A surface that mixes glutamates and aspartates with aromatic and aliphatic side chains asks a binder to cover greasy patches without stranding the charges beside them. This site, on a putative gamma-glutamylcyclotransferase from Ogataea, posed that problem for a nanobody. All structures and outcomes here came from prediction, and none was measured at the bench.

Target sequence: MDGLSLFCYGPTVSPDVVFEVLDTDPDSSNLHIYKARLPDHKQVAVRNASYSAVIPHQGDYVDGLLVDGLSDQDLRHMDYFEGYEFASVPVKVQLLDPIDIRHGDHDGRTEINNTTFKAGLCYIWNDSYDRLEL

Starting nanobody, numbered sequentially along the chain: EVQLVESGGGLVQPGGSLRLSCAASGSTSRILISAWYRQAPGKGRELVAGITYAGRTDYADSVKGRFTISRDNAKNTLYLQMNSLRPEDTAVYYCAFSKRNSVDDLDSAYWGQGTLVTVSS

Structure prediction before any mutation:
């Protein structure tokens, strides 16, 4: 797969939300989606807001999804959705289950390996930390 | 934070039309659901119509075919076109924006101040 990978958290932990933001028909999509963990980060509340943000923080982790196979156009859709408060940065994420949740194999033969890491992008808080509840 | 201001309410005769607007300002990114609710005197607040980020809509049975929700993402403005109005549509109409993918989490939504719609002959 030669596309880009994106670690999704918060509202995008639902595949339906991902396809909503990308404006993409799930039935025709070649995206692969995995349960994943982003190490050395934490999710914090945004002051006076109903949403949270992810920031680097050694020793913590965030559970979410890794979406693989994104095009450059898909990332432009995500940039628009995320706005100025978030910026995509390179990260490494741990797959929690090697089974693609859209195309999974449920016969029990898939090995789970918590040491599998993949490179990708994640939208990290990109505004003043004064706005965060640390 | 998101601030919402409704407009377009008023007095209209049965069978008439009104168009409500809701202008959003502030931190308007990551809004997944936008909706109109209404509350008649002495009654609870009820969902009238909702629209998702990509434009998928849902309507209360009592307004299907008469009301149309739409959103201009570039202007951060939510609309409700109300046609064939009936006396039972009389209520204060509120817009709500949510950064969560659920209309059931009303405590986390941003709300406007409301605009009164009166349908009376």
């Amino acid at each position: 797969m030669d596309g880009l990978s994106l670690f999704c958290y918060g509202p995008t932990v639902s595949p339906d939300v991902v396809f909503e933001v990308l404006d993409t028909d799930p039935d025709s999509s070649n995206l692969h989606i995995y349960k994943a963990r982003l190490p050395d980060h934490k999710q914090v509340a945004v002051r006076n807001a109903s949403y949270s943000a992810v920031i680097p923080h050694q020793g913590d982790y965030v559970d979410g999804l890794l979406v693989d196979g994104l095009s450059d156009q898909d990332l432009r859709h995500m940039d628009y959705f995320e706005g100025y408060e978030f910026a995509s940065v390179p990260v490494k994420v741990q797959l929690l289950d090697p089974i693609d949740i859209r195309h999974g194999d449920h016969d029990g033969r898939t090995e789970i390996n918590n040491t599998t890491f993949k490179a990708g992008l994640c939208y990290i808080w990109n505004d003043s930390y004064d706005r965060l509840e640390l | 934070e998101v601030q919402l201001v409704e407009s377009g309410g008023g007095l209209v005769q049965p069978g008439g039309s009104l168009r409500l607007s809701c202008a959003a300002s502030g931190s308007t990114s990551r809004i997944l659901i936008s909706a109109w609710y209404r509350q008649a005197p002495g009654k609870g607040r009820e969902l009238v119509a909702g629209i998702t980020y990509a434009g998928r809509t849902d309507y209360a049975d009592s307004v299907k075919g008469r009301f149309t929700i739409s959103r201009d993402n570039a202007k951060n403005t939510l609309y409700l076109q109300m046609n064939s109005l009936r006396p039972e549509d009389t209520a204060v109409y509120y817009c709500a924006f949510s950064k969560r993918n659920s209309v059931d989490d009303l405590d986390s939504a941003y709300w406007g101040q409301g605009t009164l719609v009166t349908v009376s002959s």

At the start, the binder's CDR1 lay around target F81 and E82, CDR2 faced target E20, and CDR3 reached target V17, S50 and Y51. Each variant was made from the baseline, the best design so far, and compared with it. Mutations always refer to the binder.

I31F, in CDR1, ranked worse than the baseline. The isoleucine had only grazed target F81, and with phenylalanine the complex could not be placed reliably. So marginal a contact did not explain the loss.

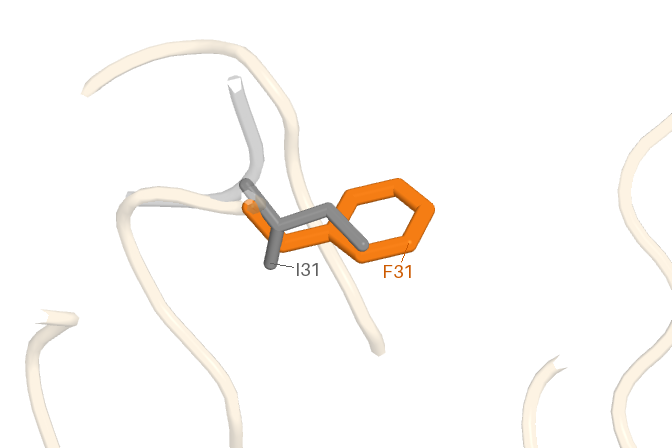
I31F laid onto the baseline pose, old side chain gray and new orange, with no target residue (blue in other close-ups) near enough to draw. Each close-up shows one of several predicted models, with close polar atoms joined by dashes; the discussion ignores those that don't recur across predictions.

T52L/K99R scored above the baseline and replaced it. In CDR2, leucine traded the threonine's hydrogen bond to target E20 for packing against that residue. In CDR3, arginine rested on target Y51 as lysine had, and its flat guanidinium may have suited the ring better. Binder A54 also gained contact with target D23. Neither mutation could be credited separately.

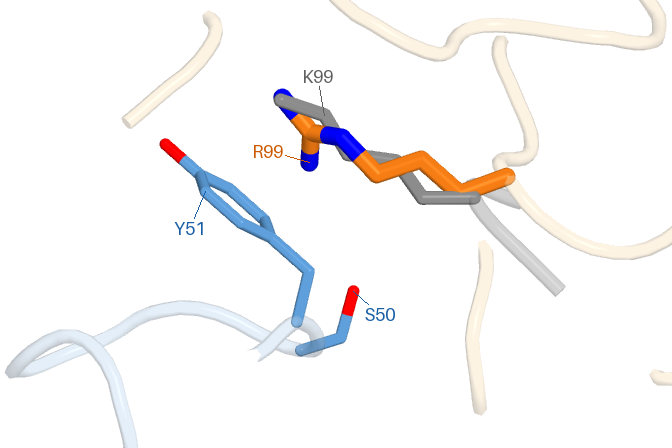
K99R with target S50 and Y51.

R30M/G55Y ranked far worse, leaving no dependable pose. In CDR1, R30 had formed a salt bridge with target E82, lain against F81 and F86, and hydrogen-bonded to Y9 and the backbones of S52 and F81. Methionine offered length without charge, while tyrosine added bulk where CDR2's G55 had skimmed target E20. Either could have been responsible.

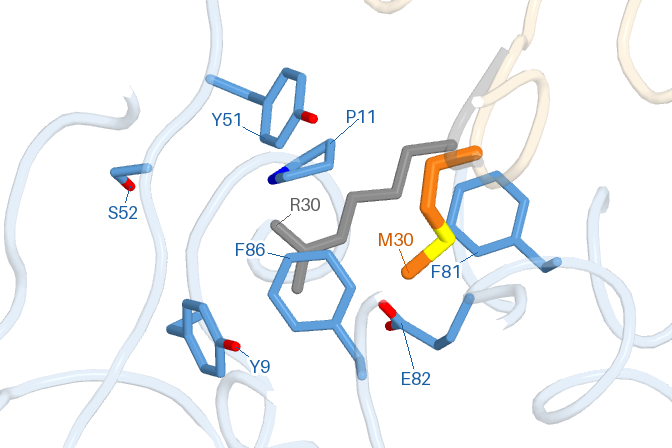
R30M laid onto the baseline pose, with target residues including F81, E82 and F86.

With R30Y/L32W, the design scored far below the baseline. Tyrosine could not reproduce the arginine's salt bridge, and tryptophan may have overfilled the space where CDR1's L32 met target V17 and F81. The binder's placement became uncertain, and the two effects were inseparable.

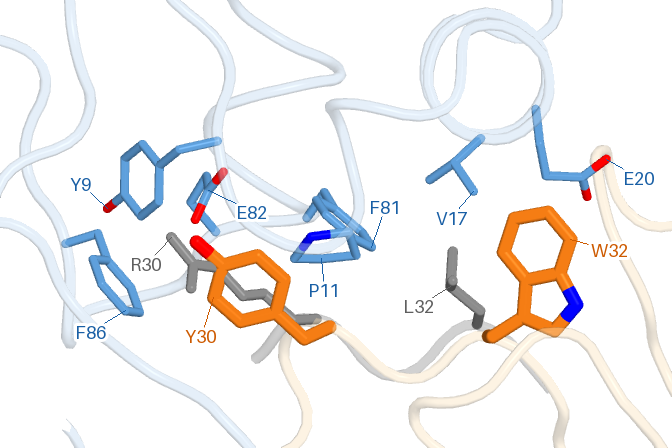
R30Y/L32W laid onto the baseline pose, with target residues including V17, F81 and E82.

Y53R, in CDR2, ranked far worse. The tyrosine had nestled against target E20, V21 and F81, hydrogen-bonding to the F81 backbone and, through its own backbone, to E20. Arginine gave no credible complex despite the nearby acid, suggesting that this partly hydrophobic spot needed a ring more than a charge.

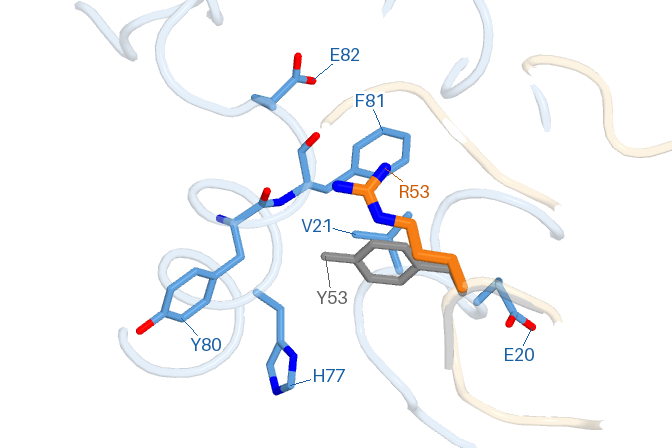
Y53R laid onto the baseline pose, with target residues including E20, V21 and F81.

Y53W scored level with the baseline and was not kept. Tryptophan preserved the packing and the bond to target E20 and reached Y80, but lost the bond to the F81 backbone. Binder S27 and S29 gained hydrogen bonds to target R131 and the E82 backbone, respectively. Aromatic packing apparently mattered more here than the hydroxyl.

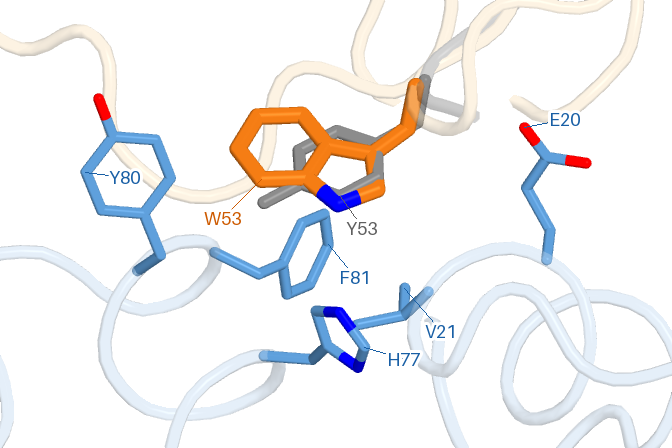
Y53W with target E20, V21, H77, Y80 and F81.

R56Y fell far below the baseline. This CDR2 arginine had made a salt bridge with target E20, and neutral tyrosine yielded no trustworthy pose. The glutamate probably needed a positive partner at this position.

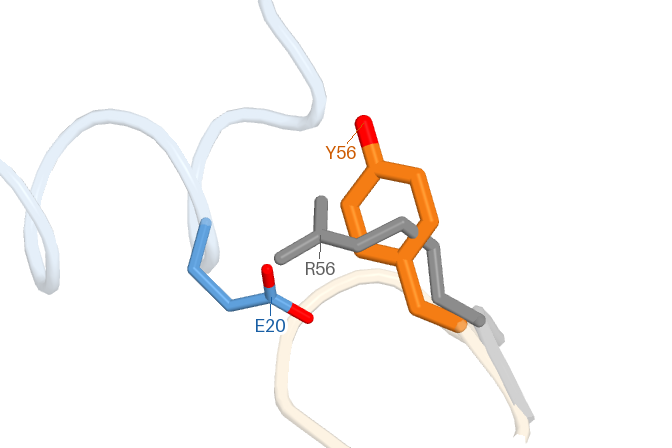
R56Y laid onto the baseline pose, with target E20.

A54N, also in CDR2, ranked worse. Alanine had sat against target E20 and D23, its backbone hydrogen-bonded to E20. No pose could be assigned with confidence for asparagine, whose larger polar side chain may have crowded that close approach.

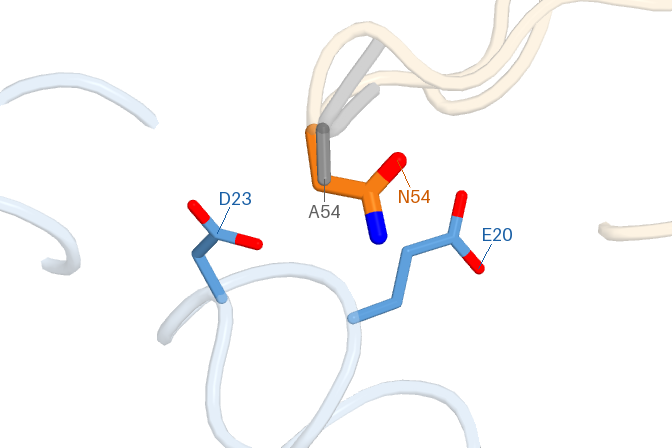
A54N with target E20 and D23.

R30N scored far below the baseline, without a reliable binding arrangement. Short, neutral asparagine could be expected neither to pair with the charge of target E82 nor to stretch across F81 and F86. This variant showed that replacing R30 alone could undo the predicted interface.

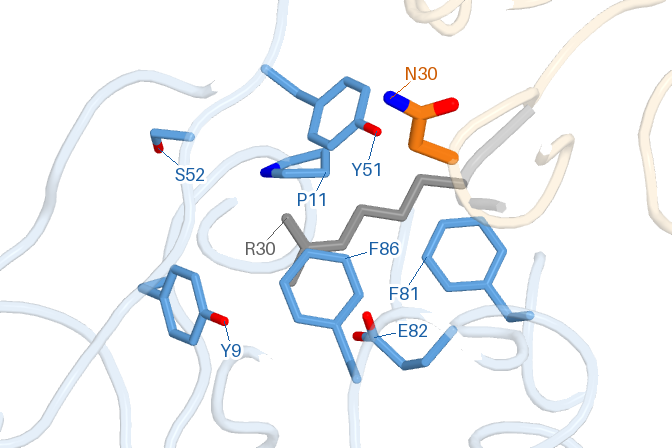
R30N laid onto the baseline pose, with target residues including F81, E82 and F86.

S108V, in CDR3, left the ranking about unchanged and was not adopted. Serine and valine both only brushed target S50, so the position seemed peripheral. A new hydrogen bond from binder R99 to target S50 brought no evident benefit.

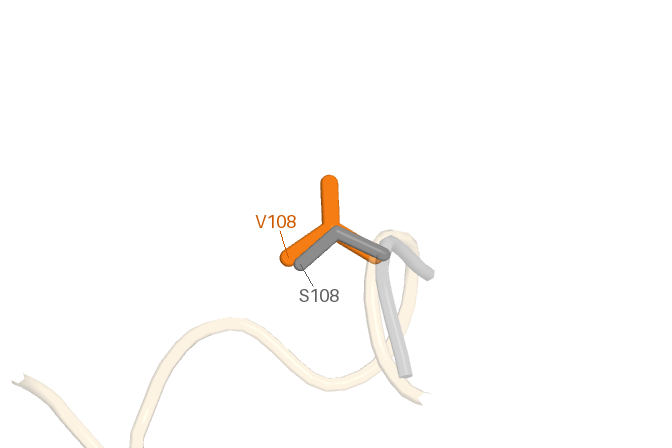
S108V, with no target residue near enough to draw.

R30Y/L52K ranked far worse, and the complex could not be modelled convincingly. Lysine replaced the leucine lying against target E20, offering that acid a counter-charge, while tyrosine removed the salt bridge to target E82. Losing R30 was a plausible cause, but lysine's own effect remained unknown.

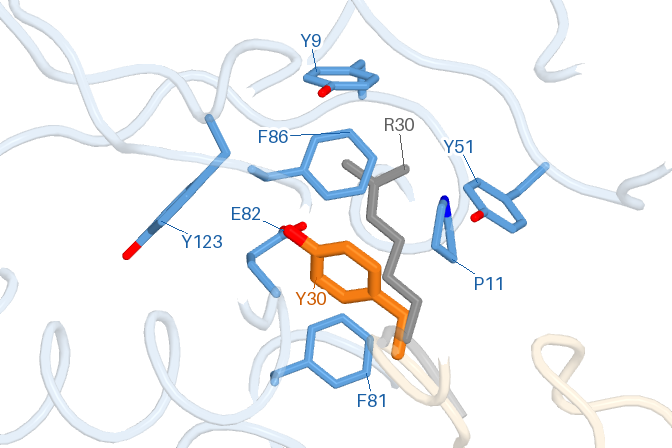
R30Y laid onto the baseline pose, with target residues including F81, E82 and F86.

On its own, G55Y scored far below the baseline and gave no settled pose. Glycine had hardly contacted target E20, so lost contacts explained little. The loop may have needed glycine's backbone freedom or lacked room for a ring. This mutation could by itself have accounted for the R30M/G55Y result.

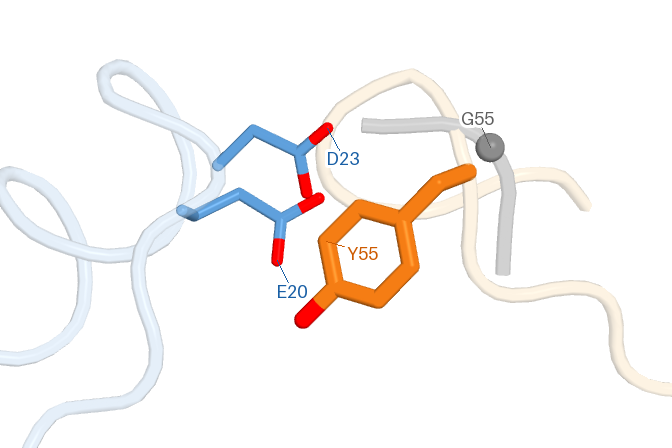
G55Y laid onto the baseline pose, with target E20 and D23.

N101L ranked better and was carried forward. In CDR3, asparagine had touched target V17, whereas leucine lay against D16, V17 and E20. A nonpolar side chain of similar size probably matched the valine and the methylene groups of the neighboring acids better.

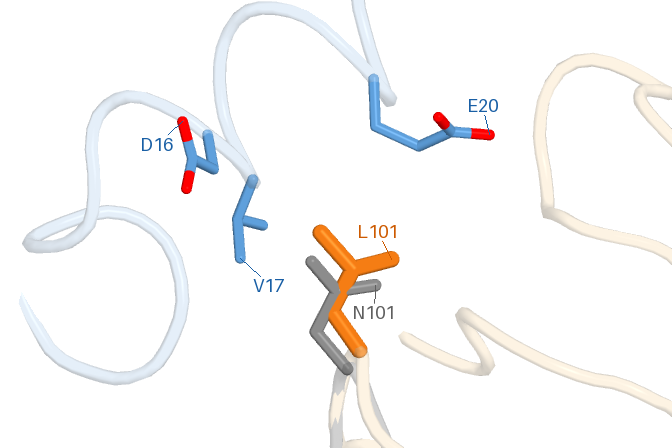
N101L with target D16, V17 and E20.

S27L/Y53R ranked far worse, with the binder's position unresolved. Leucine removed the hydroxyl through which CDR1's S27 had bonded to target E85, and arginine removed the ring against target V21 and F81. Since Y53R alone had scored far below an earlier baseline, little could be inferred about S27L.

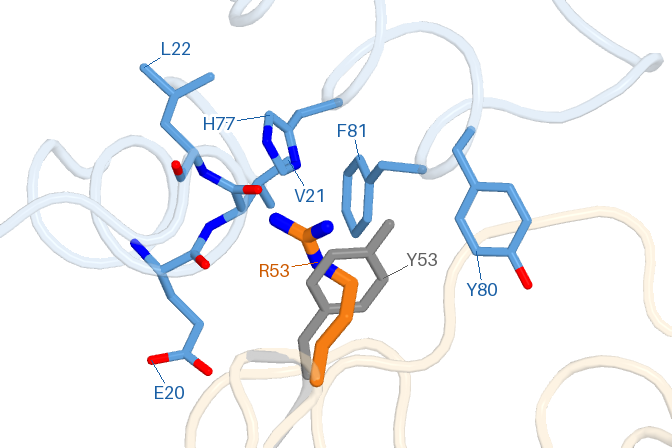
Y53R laid onto the baseline pose, with target residues including E20, V21 and F81.

G55A/Y110Q scored below the baseline. Glycine's faint contact with target E20 disappeared, as did the hydrogen bond from CDR3's Y110 to target S50; neither replacement touched the target consistently. Even a methyl group might have strained the loop at position 55, but the pair did not isolate that effect.

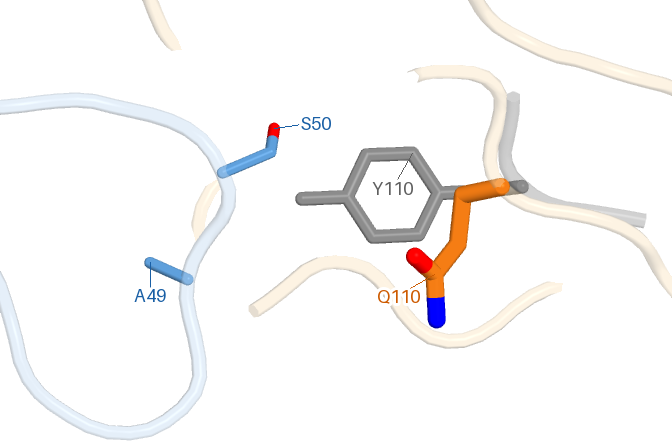
Y110Q with target A49 and S50.

For R30M/A54K the ranking was far worse, and no clear pose emerged. Methionine gave up the salt bridge to target E82, while lysine put a long chain where alanine had fitted beside target E20 and D23. Both positions had been sensitive to single mutations, so either change could have contributed.

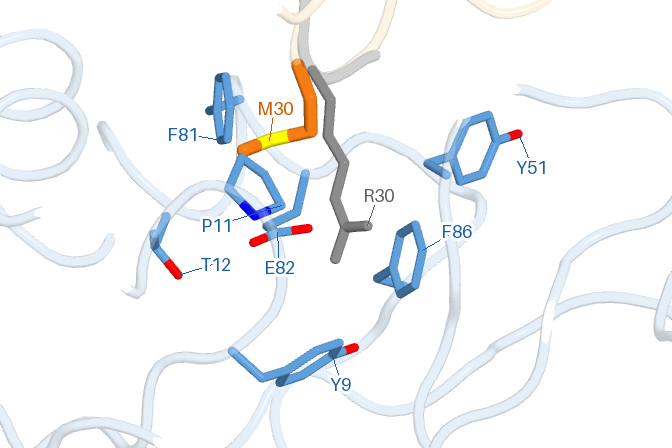
R30M laid onto the baseline pose, with target residues including P11, F81, E82 and F86.

S29F scored above the baseline and took its place. In CDR1, serine's hydrogen bond to target E85 gave way to a ring lying over target G83 and Y84. Binder R30 gained packing against target E82 while losing its bonds to Y9 and the S52 backbone. Covering the glycine and tyrosine apparently outweighed the polar losses.

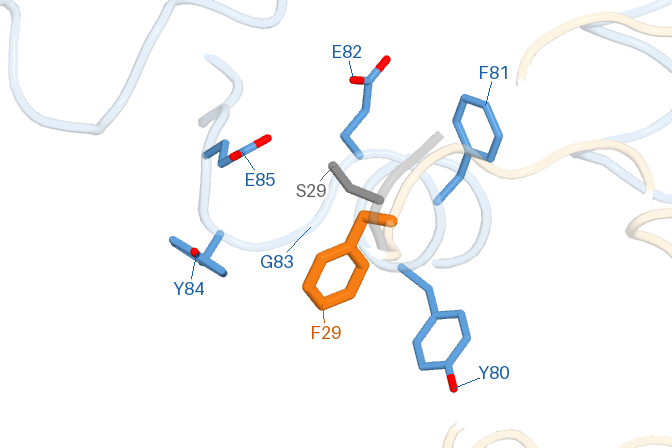
S29F with target residues including G83, Y84 and E85.

Y110M ranked about the same, so the baseline stood. Methionine lost the hydrogen bond to target S50 and made no lasting contact, but binder E1 bonded to S50 instead. The tyrosine's bond seemed replaceable, which hinted, without proof, that G55A had caused the drop in G55A/Y110Q.

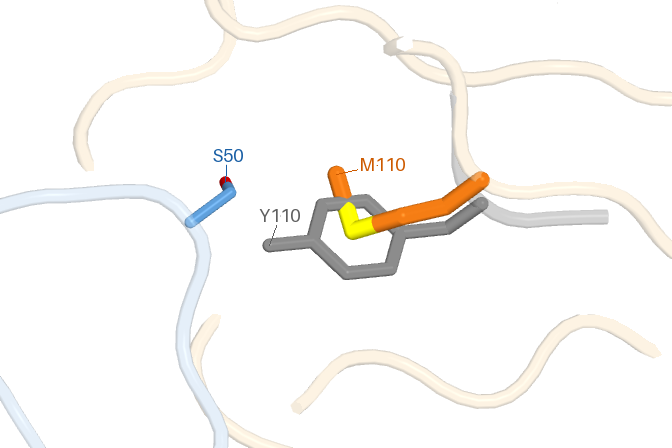
Y110M with target S50.

The best design overall carried S29F/T52L/K99R/N101L. It ranked far better than the start, with a confidently predicted interface.

Final sequence: EVQLVESGGGLVQPGGSLRLSCAASGSTFRILISAWYRQAPGKGRELVAGILYAGRTDYADSVKGRFTISRDNAKNTLYLQMNSLRPEDTAVYYCAFSRRLSVDDLDSAYWGQGTLVTVSS

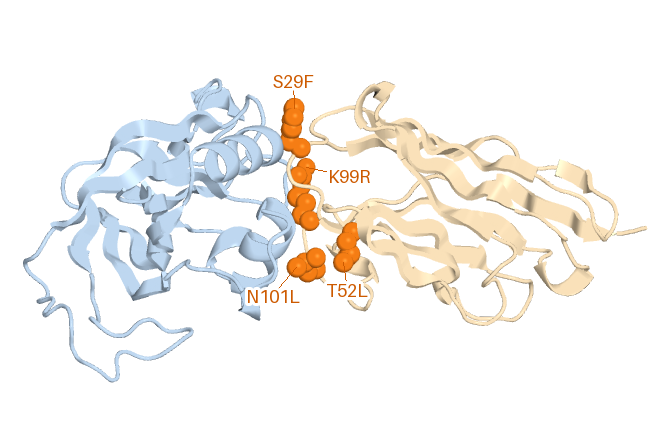
The final complex, target pale blue and binder pale orange, with side chains that differ from the start as orange spheres.

The predictions favored a binder that met this target's acids with arginine at positions 30 and 56. In the final model, R30 lay against target Y51, F81, E82 and F86, with its salt bridge now to E85. R56 was no longer among the final contacts, although replacing it had been very costly earlier. Position 53 needed an aromatic ring against target V21 and F81, with tyrosine and tryptophan about equal, and binder L32 covered target V17 and F81.

Around that core, the predictions favored hydrophobic coverage: phenylalanine at 29 over target G83 and Y84, leucine at 101 against target V17, and, as a pair, leucine at 52 beside target E20 with arginine at 99 on target Y51. Positions 108 and 110 looked more permissive. The changes to avoid were removing either core arginine, putting arginine at 53 just because an acid was near, placing phenylalanine at 31, and enlarging the small CDR2 residues A54 and G55.